Designing a minibinder against an S9 family peptidase

The site on this S9 family peptidase from Bacillota posed a mixed chemical problem. A strand edge offered backbone hydrogen bonds, while the surrounding helices and loops mingled hydrophobic side chains with arginines and lysines. A binder had to cover the nonpolar surface and still leave the polar groups with partners or access to water.

The target sequence was: MSQYAVSTPKKYTFTAKDGFTLTGWVMKPVGYEPGKKYPAILNIHGGPRTVFGSVFHHEMQVWASAGYFVFYTNPRGSDGFGTEFGDINGKYGTVDYENLMDFTDFVLDQEPDIDRERVGVTGGSYGGFMTNWIIGHTDRFKAAASQRSIANWISFEYMSDIGHTFTKDNQAVFACEDVDKLWFHSPIKYIANCKTPTLFVHSDADYRCNVAEGMQMFAALKILGVESRMCVIKGENHELSRSGRPRNRIVRMREILSWMDQHLKPETEKEEQ

The starting binder, 75 residues long, was: DDDDDNTVEVWIWEVKGGKLSFTEPFVVEFDDEDDDPLDLLISVLIRIYDDDDDDDDVEELLREYDEIYERYRRR

Structure prediction before any mutation:
Amino acid sequence: MSQYAVSTPKKYTFTAKDGFTLTGWVMKPVGYEPGKKYPAILNIHGGPRTVFGSVFHHEMQVWASAGYFVFYTNPRGSDGFGTEFGDINGKYGTVDYENLMDFTDFVLDQEPDIDRERVGVTGGSYGGFMTNWIIGHTDRFKAAASQRSIANWISFEYMSDIGHTFTKDNQAVFACEDVDKLWFHSPIKYIANCKTPTLFVHSDADYRCNVAEGMQMFAALKILGVESRMCVIKGENHELSRSGRPRNRIVRMREILSWMDQHLKPETEKEEQ
Amino acid sequence: DDDDDNTVEVWIWEVKGGKLSFTEPFVVEFDDEDDDPLDLLISVLIRIYDDDDDDDDVEELLREYDEIYERYRRR
């Protein structure tokens, strides 16, 4: 791996403000020159009860090849770090969000060649929920790509093929028990604060996180006049990025990279390519 | 039919400069991914990712990546 042009992730551990130890990684841009400033992308895994590790990840290599720093971590809620770490039932957008912000601070301190004004964020599924949450809570990211995401835990409960269990098992309540708790943890509640240019990418036949979730977020940004784009890929489901038709997977990656390039690369850098 | 393999049907909506634009569904046609360095880059990296067995030619795919990356960065 190190003898090829691919970017090799550098592993870090650090203690977040909540006292938990987090594991994260930074991938340098392919062709990295020390002292030169580069844009960066925070990538947020799905689940949340999944995990990043040492496995090769094609999407992040595409971004590193395109001249981005790429950084990612396992926040609280991730699998493999014990029950207290993994159990964020009823806490979505709290401890997990703060872990991601602490990790971003840590990475920006470790990598002074990242241009702090050119950092983007992306994620799919739970990572799409968190991307939607982030753009309603901070302006620190200058572009976002929210994939197969969740806007509203109430609509998710009633429309998702796992809605009849997921909100109870992960948001602590069903809507009929406490709709205000589901609303509190719904990214769309906070979207009036968003100023971040955001791409929404979704499959039309996604019955896990219904395409209407992405459409709610896009409609909200349309109402606010925030620069945004919605791309719906027809004939795919929730698993597009992993097992979709090859051409559909290429279009999805082109959309995400093009959005990041548009908002995180100045015009002079685009011309050098 | 070749059309299903070489096409992507999408809906796209945009808000830019405070103005909404949108398209009807349309078909994106691919001629051949071999010609576009970005498409080739994405494709080879997907193949490396999908090939999680050490018995496969990962070394060959990584050499292919290096060649495609050189074409891509010069564009």

The binder's first strand paired with the target strand running from S228 to I233. Its first helix lay against target F56, V62 and I250, and its second ran past target Y4, S65 and A66. Nothing was assayed, so all structures and effects on binding are computed predictions. Each step mutated the best design so far, called the reference, and was judged against it.

In step 1, W11Q/W13F seemed to help predicted binding. Both positions lay in the first strand and kept their backbone hydrogen bonds to target V232 and M230. Q11 gave up the tryptophan's packing against target K234, which binder P25 now touched. F13 lost target V232 but still covered F218 and M230. Smaller side chains may have let the paired strands settle better, although neither mutation could be credited alone. This variant became the reference.

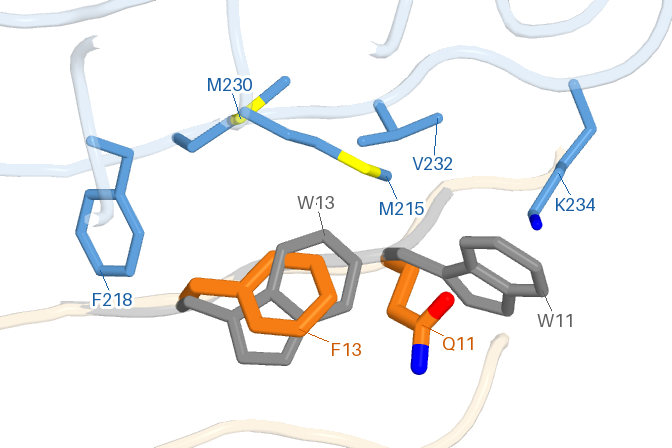
W11Q and W13F are shown near target M215, F218, M230, V232 and K234, with old side chains gray, new ones orange and target residues blue. In every panel, a dashed line is a polar contact in that particular model; only those that persist from model to model count as bonds in the text.

For the N6G/F13D variant in step 2, predicted affinity declined sharply. The binder could no longer be placed reliably. Its loop residue N6 had only grazed target R247, whereas F13 had rested on target F218 and M230. Putting a carboxylate against that nonpolar patch was the likelier cause, though the flexible glycine may have contributed.

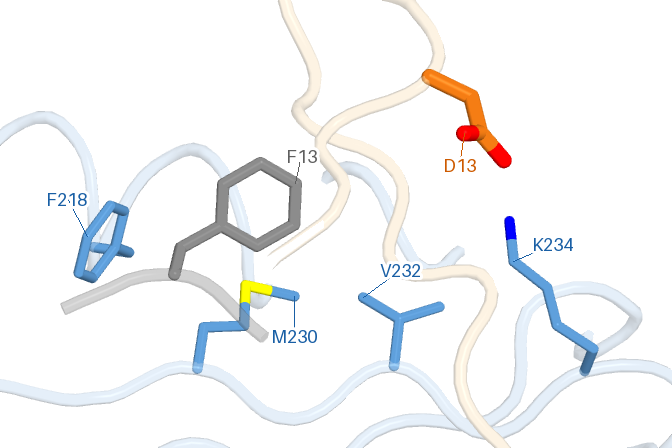
F13D is laid onto the earlier design's pose beside target F218, M230, V232 and K234.

What happened with Y72D in step 3 was that modelled binding went down steeply. Y72, in the second helix, had covered target A66, and with aspartate there no dependable bound structure emerged. An alanine methyl group can pack against a ring but offers nothing to a charge, which may explain why so modest a contact mattered so much.

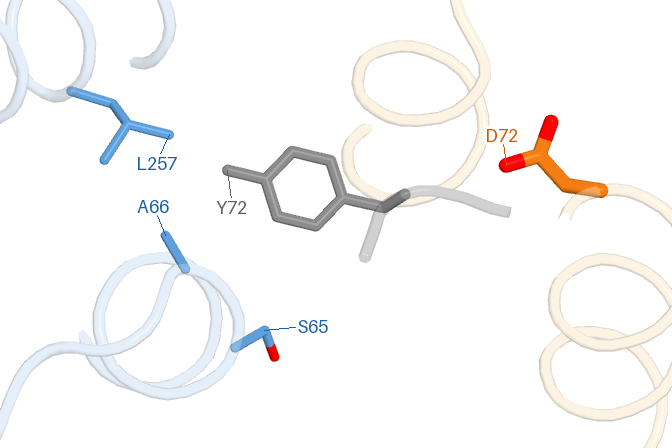
Y72D is overlaid on the earlier design's pose near target S65, A66 and L257.

In step 4, V10I/Q11W/F13W seemed to hurt predicted binding. In the first strand, I10 touched target C231 and I233 just as valine had, and both restored tryptophans reached target V232. Meanwhile, binder P25 and L41 lost their contacts with target K234 and S65, respectively. The added bulk perhaps disturbed the fit elsewhere, in keeping with step 1.

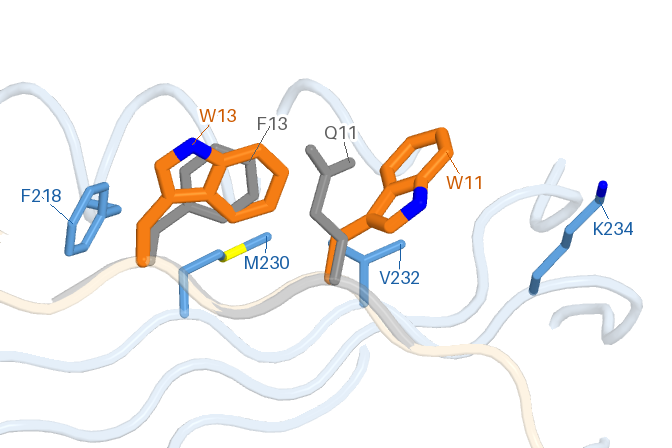
Q11W and F13W appear with target F218, M230, V232 and K234.

For the L20F/E24D/L62W variant in step 5, computed affinity improved. In the second strand, F20 kept the leucine's contacts with target F218 and K222 and added A219. In the second helix, L62 had reached only target Y4, but the broad indole of W62 spanned target Y4, V6 and F56. Binder loop position 24 made no lasting contact before or after. The wider aromatic coverage plausibly outweighed some losses along the first strand, including the salt bridge from E14 to target R229. All three mutations passed into the new reference.

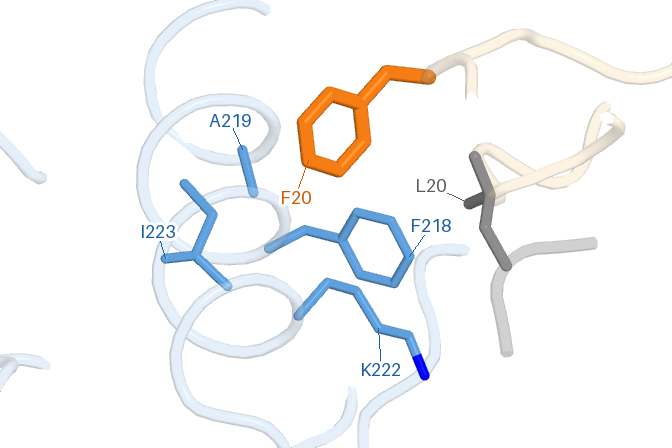
L20F is shown with target F218, A219, K222 and I223, with the old binder laid onto the new pose.

With Q11G/Y65S in step 6, predicted binding went down a long way. G11 retained the backbone bond to target V232 but lost the glutamine's hydrogen bond and packing with target K234. In the second helix, Y65 had lain against target A5 and V6 and hydrogen-bonded to target S65 and the A5 backbone. Serine kept none of this, presumably for lack of reach. Either loss could have been responsible, as could glycine's poor tendency to form strands.

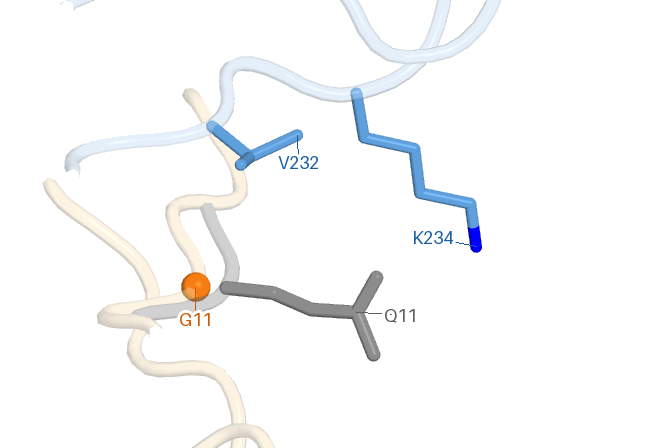
Q11G is shown beside target V232 and K234.

In step 7, R63K/Y72D seemed to hurt modelled binding badly. These second-helix positions lost their respective contacts with target Y4 and A66, and the binder shifted on the target. Because Y72D had been so damaging alone, it probably accounted for most of the decline.

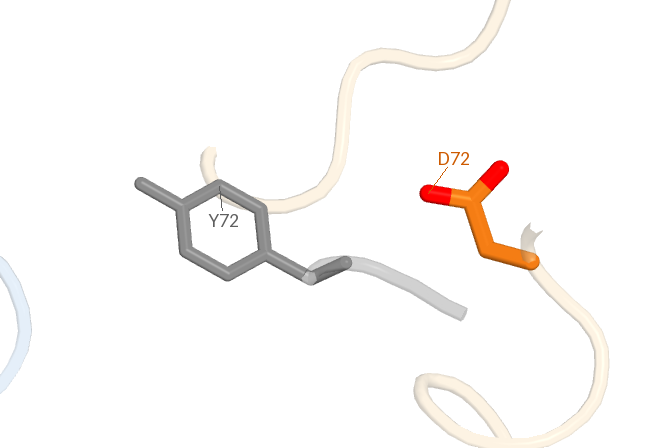
Y72D is shown with the old binder laid onto the new pose and no target residue near enough to draw.

For the L45I variant in step 8, predicted affinity declined. L45, in the first helix, had nestled against target F56, Q61 and V62. Isoleucine kept the latter two but traded F56 for H58, and neighboring helix contacts rearranged. The two side chains are equal in size and similarly hydrophobic, so shape was the likely cause, since isoleucine branches closer to the backbone.

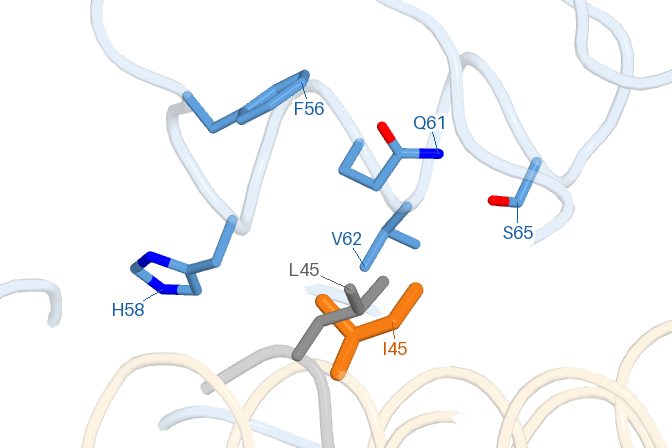
L45I appears among target F56, H58, Q61, V62 and S65.

What happened with I42V in step 9 was that computed binding more or less stayed put. Despite having one carbon fewer, valine at this first-helix position still met target V62, I250 and M253. The extra carbon apparently contributed little, and the reference kept I42.

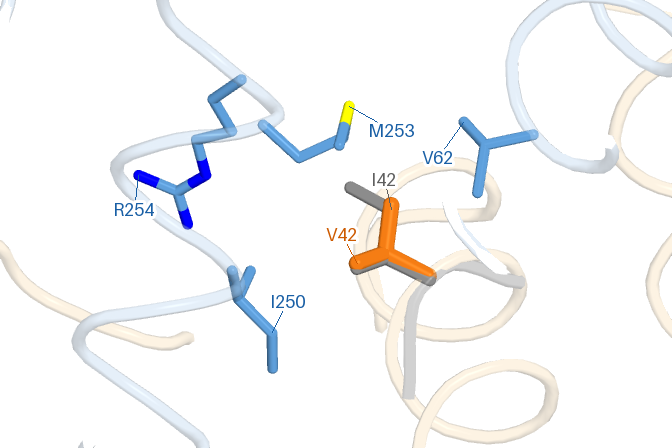
I42V is shown against target V62, I250, M253 and R254.

In step 10, W62A seemed to hurt predicted binding. Alanine lost all of the tryptophan's contacts with target Y4, V6 and F56, with no changes elsewhere. This isolated the value of the large side chain and supported the idea that it had contributed in step 5.

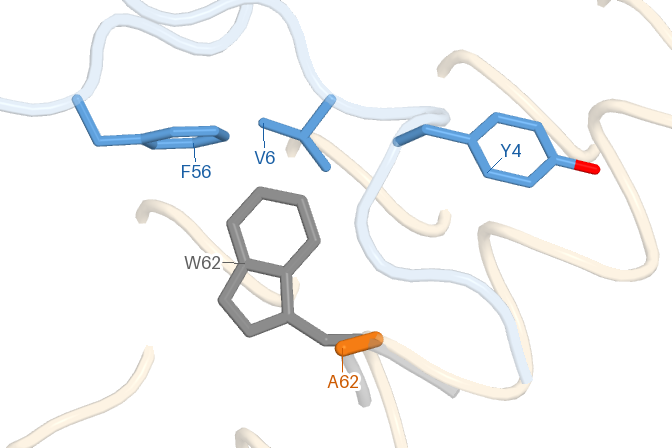
W62A is shown facing target Y4, V6 and F56.

For the D34G/L45E/R75N variant in step 11, expected affinity fell greatly. No trustworthy arrangement of the complex was found. Of the binder's loop residues, D34 had made no stable contact and R75 had only brushed the target's tail. Suspicion therefore fell mainly on L45E, which put a charge where leucine had packed against target F56 and V62.

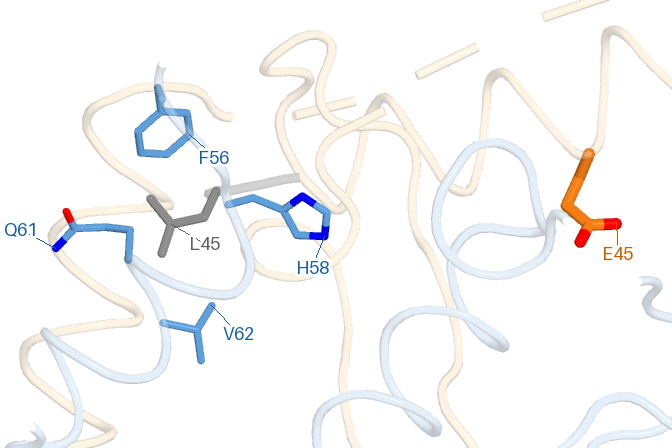
L45E is placed on the earlier design's pose near target F56, H58, Q61 and V62.

With F22L in step 12, modelled binding stayed about where it was. F22, in the second strand, had touched target M215 and V232, and leucine held neither. New packing along the first strand, including F13 against target V232, may have compensated. The reference retained F22.

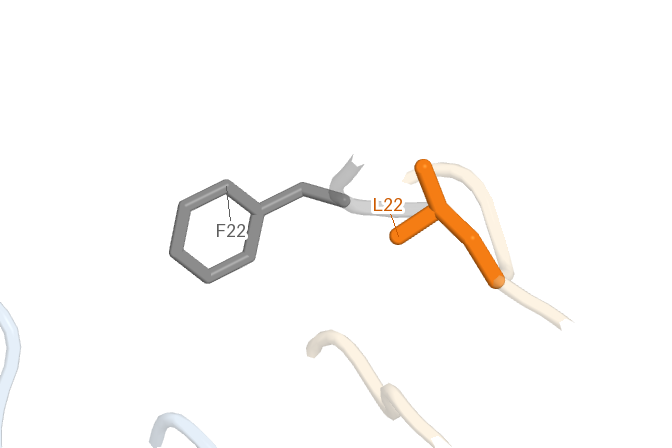
F22L appears with the old binder superimposed on the new pose and no target residue within drawing range.

In step 13, F30M/I42V seemed to weaken predicted binding. The ring of binder loop residue F30 had contacted target R247, I250, V251 and R254. Methionine gained a backbone hydrogen bond to target R247 but lost V251 and R254. Since I42V again preserved its contacts and had been roughly neutral alone, the missing ring was the probable cause.

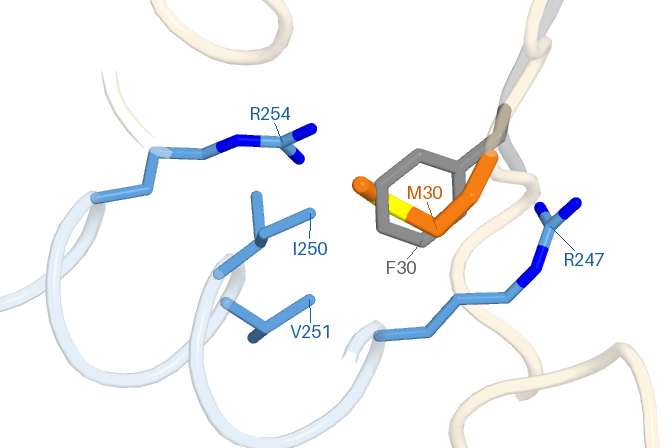
F30M is shown with target R247, I250, V251 and R254.

For the N6Y/F13I/Y72N variant in step 14, computed affinity declined severely. The binder's position became uncertain, so new contacts could explain nothing. Previously, N6 had made a backbone hydrogen bond to target R247, F13 had covered target M215, F218 and M230, and Y72 had covered target A66. Removing two interface rings together was plausibly too costly, but the blame could not be divided among the three mutations.

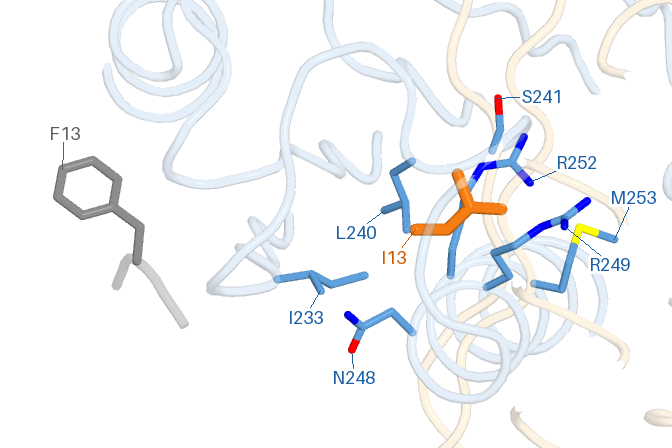
F13I is laid onto the earlier design's pose, with target I233, L240, S241, N248, R249, R252 and M253 drawn.

What happened with F13W/L45I/W62S in step 15 was that predicted binding went down. W13 added a contact with target V232, but I45 again exchanged target F56 for H58, and S62 lost target Y4, V6 and F56. Target F56 thus lost two partners, and the decline probably reflected the same defects as in steps 8 and 10.

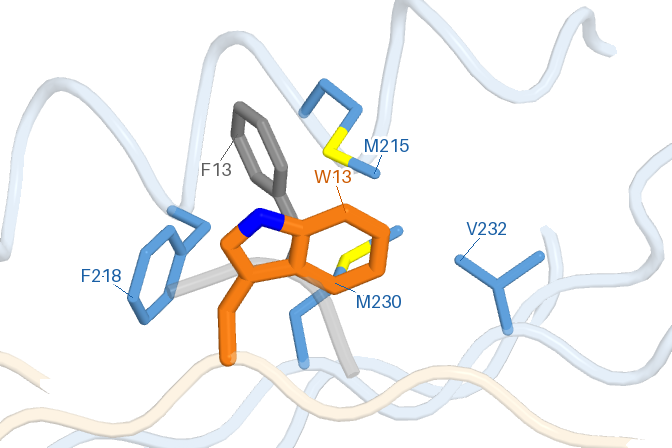
F13W appears beside target M215, F218, M230 and V232.

In step 16, V10L seemed to help modelled binding. In the reference, this first-strand valine only skimmed target C231, V232, I233 and V251. The longer leucine packed against target I233 and V251, apparently filling space between the target's strand and helix. The salt bridge from binder E14 to target R229 also returned, although binder F20 lost target A219. The mutation was kept.

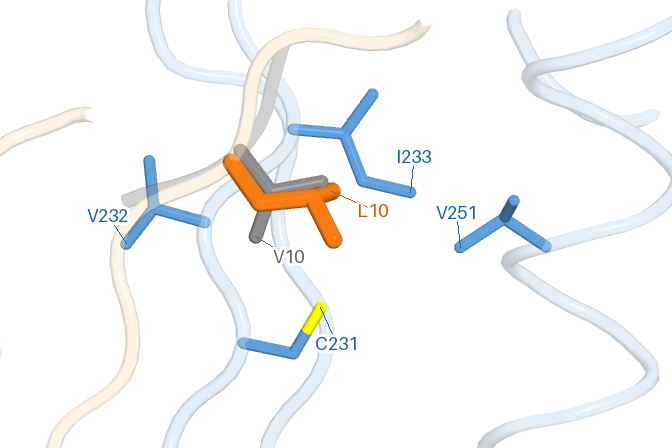
V10L is shown near target C231, V232, I233 and V251.

That variant was the best design overall. It carried V10L/W11Q/W13F/L20F/E24D/L62W, had a confidently modelled interface, and was predicted to bind far better than the starting binder.

Its sequence was: DDDDDNTVELQIFEVKGGKFSFTDPFVVEFDDEDDDPLDLLISVLIRIYDDDDDDDDVEELWREYDEIYERYRRR

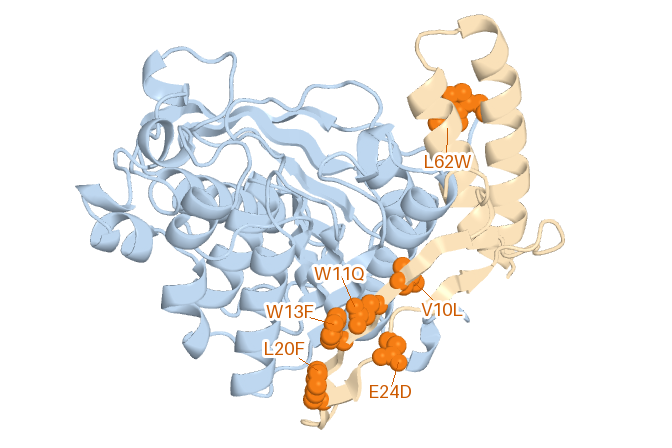
The whole final complex is shown with the target pale blue, the binder pale orange and the side chains that differ from the start as orange spheres.

Taken together, the predictions favored a binder that paired with the target strand through the backbone of positions 9, 11, 13 and 15 and flanked that pairing with well-fitted side chains. Leucine suited binder position 10, where it reached target I233 and V251. Glutamine at 11 and phenylalanines at 13 and 20, both against target F218, were also favored, though only tested in combinations. Elsewhere on the binder, the preferred residues were an aromatic ring at 30, leucine at 45 and tryptophan at 62 around target F56, and tyrosines at 65 and 72 over target A5 and A66. Binder D36, D39 and D50 formed salt bridges with target R254 and R249 but were never varied, while position 42 tolerated valine and 22 tolerated leucine.

The predictions disfavored designs with acidic residues at binder positions 13, 45 or 72, isoleucine at 45, glycine at 11, or small residues at 62 or 65, with single mutations supporting this only for L45I, W62A and Y72D. Bulk alone was no guide, since variants that restored tryptophan to the first strand fared worse. Larger side chains appeared to pay where they reached nonpolar target surface without disturbing the neighboring fit.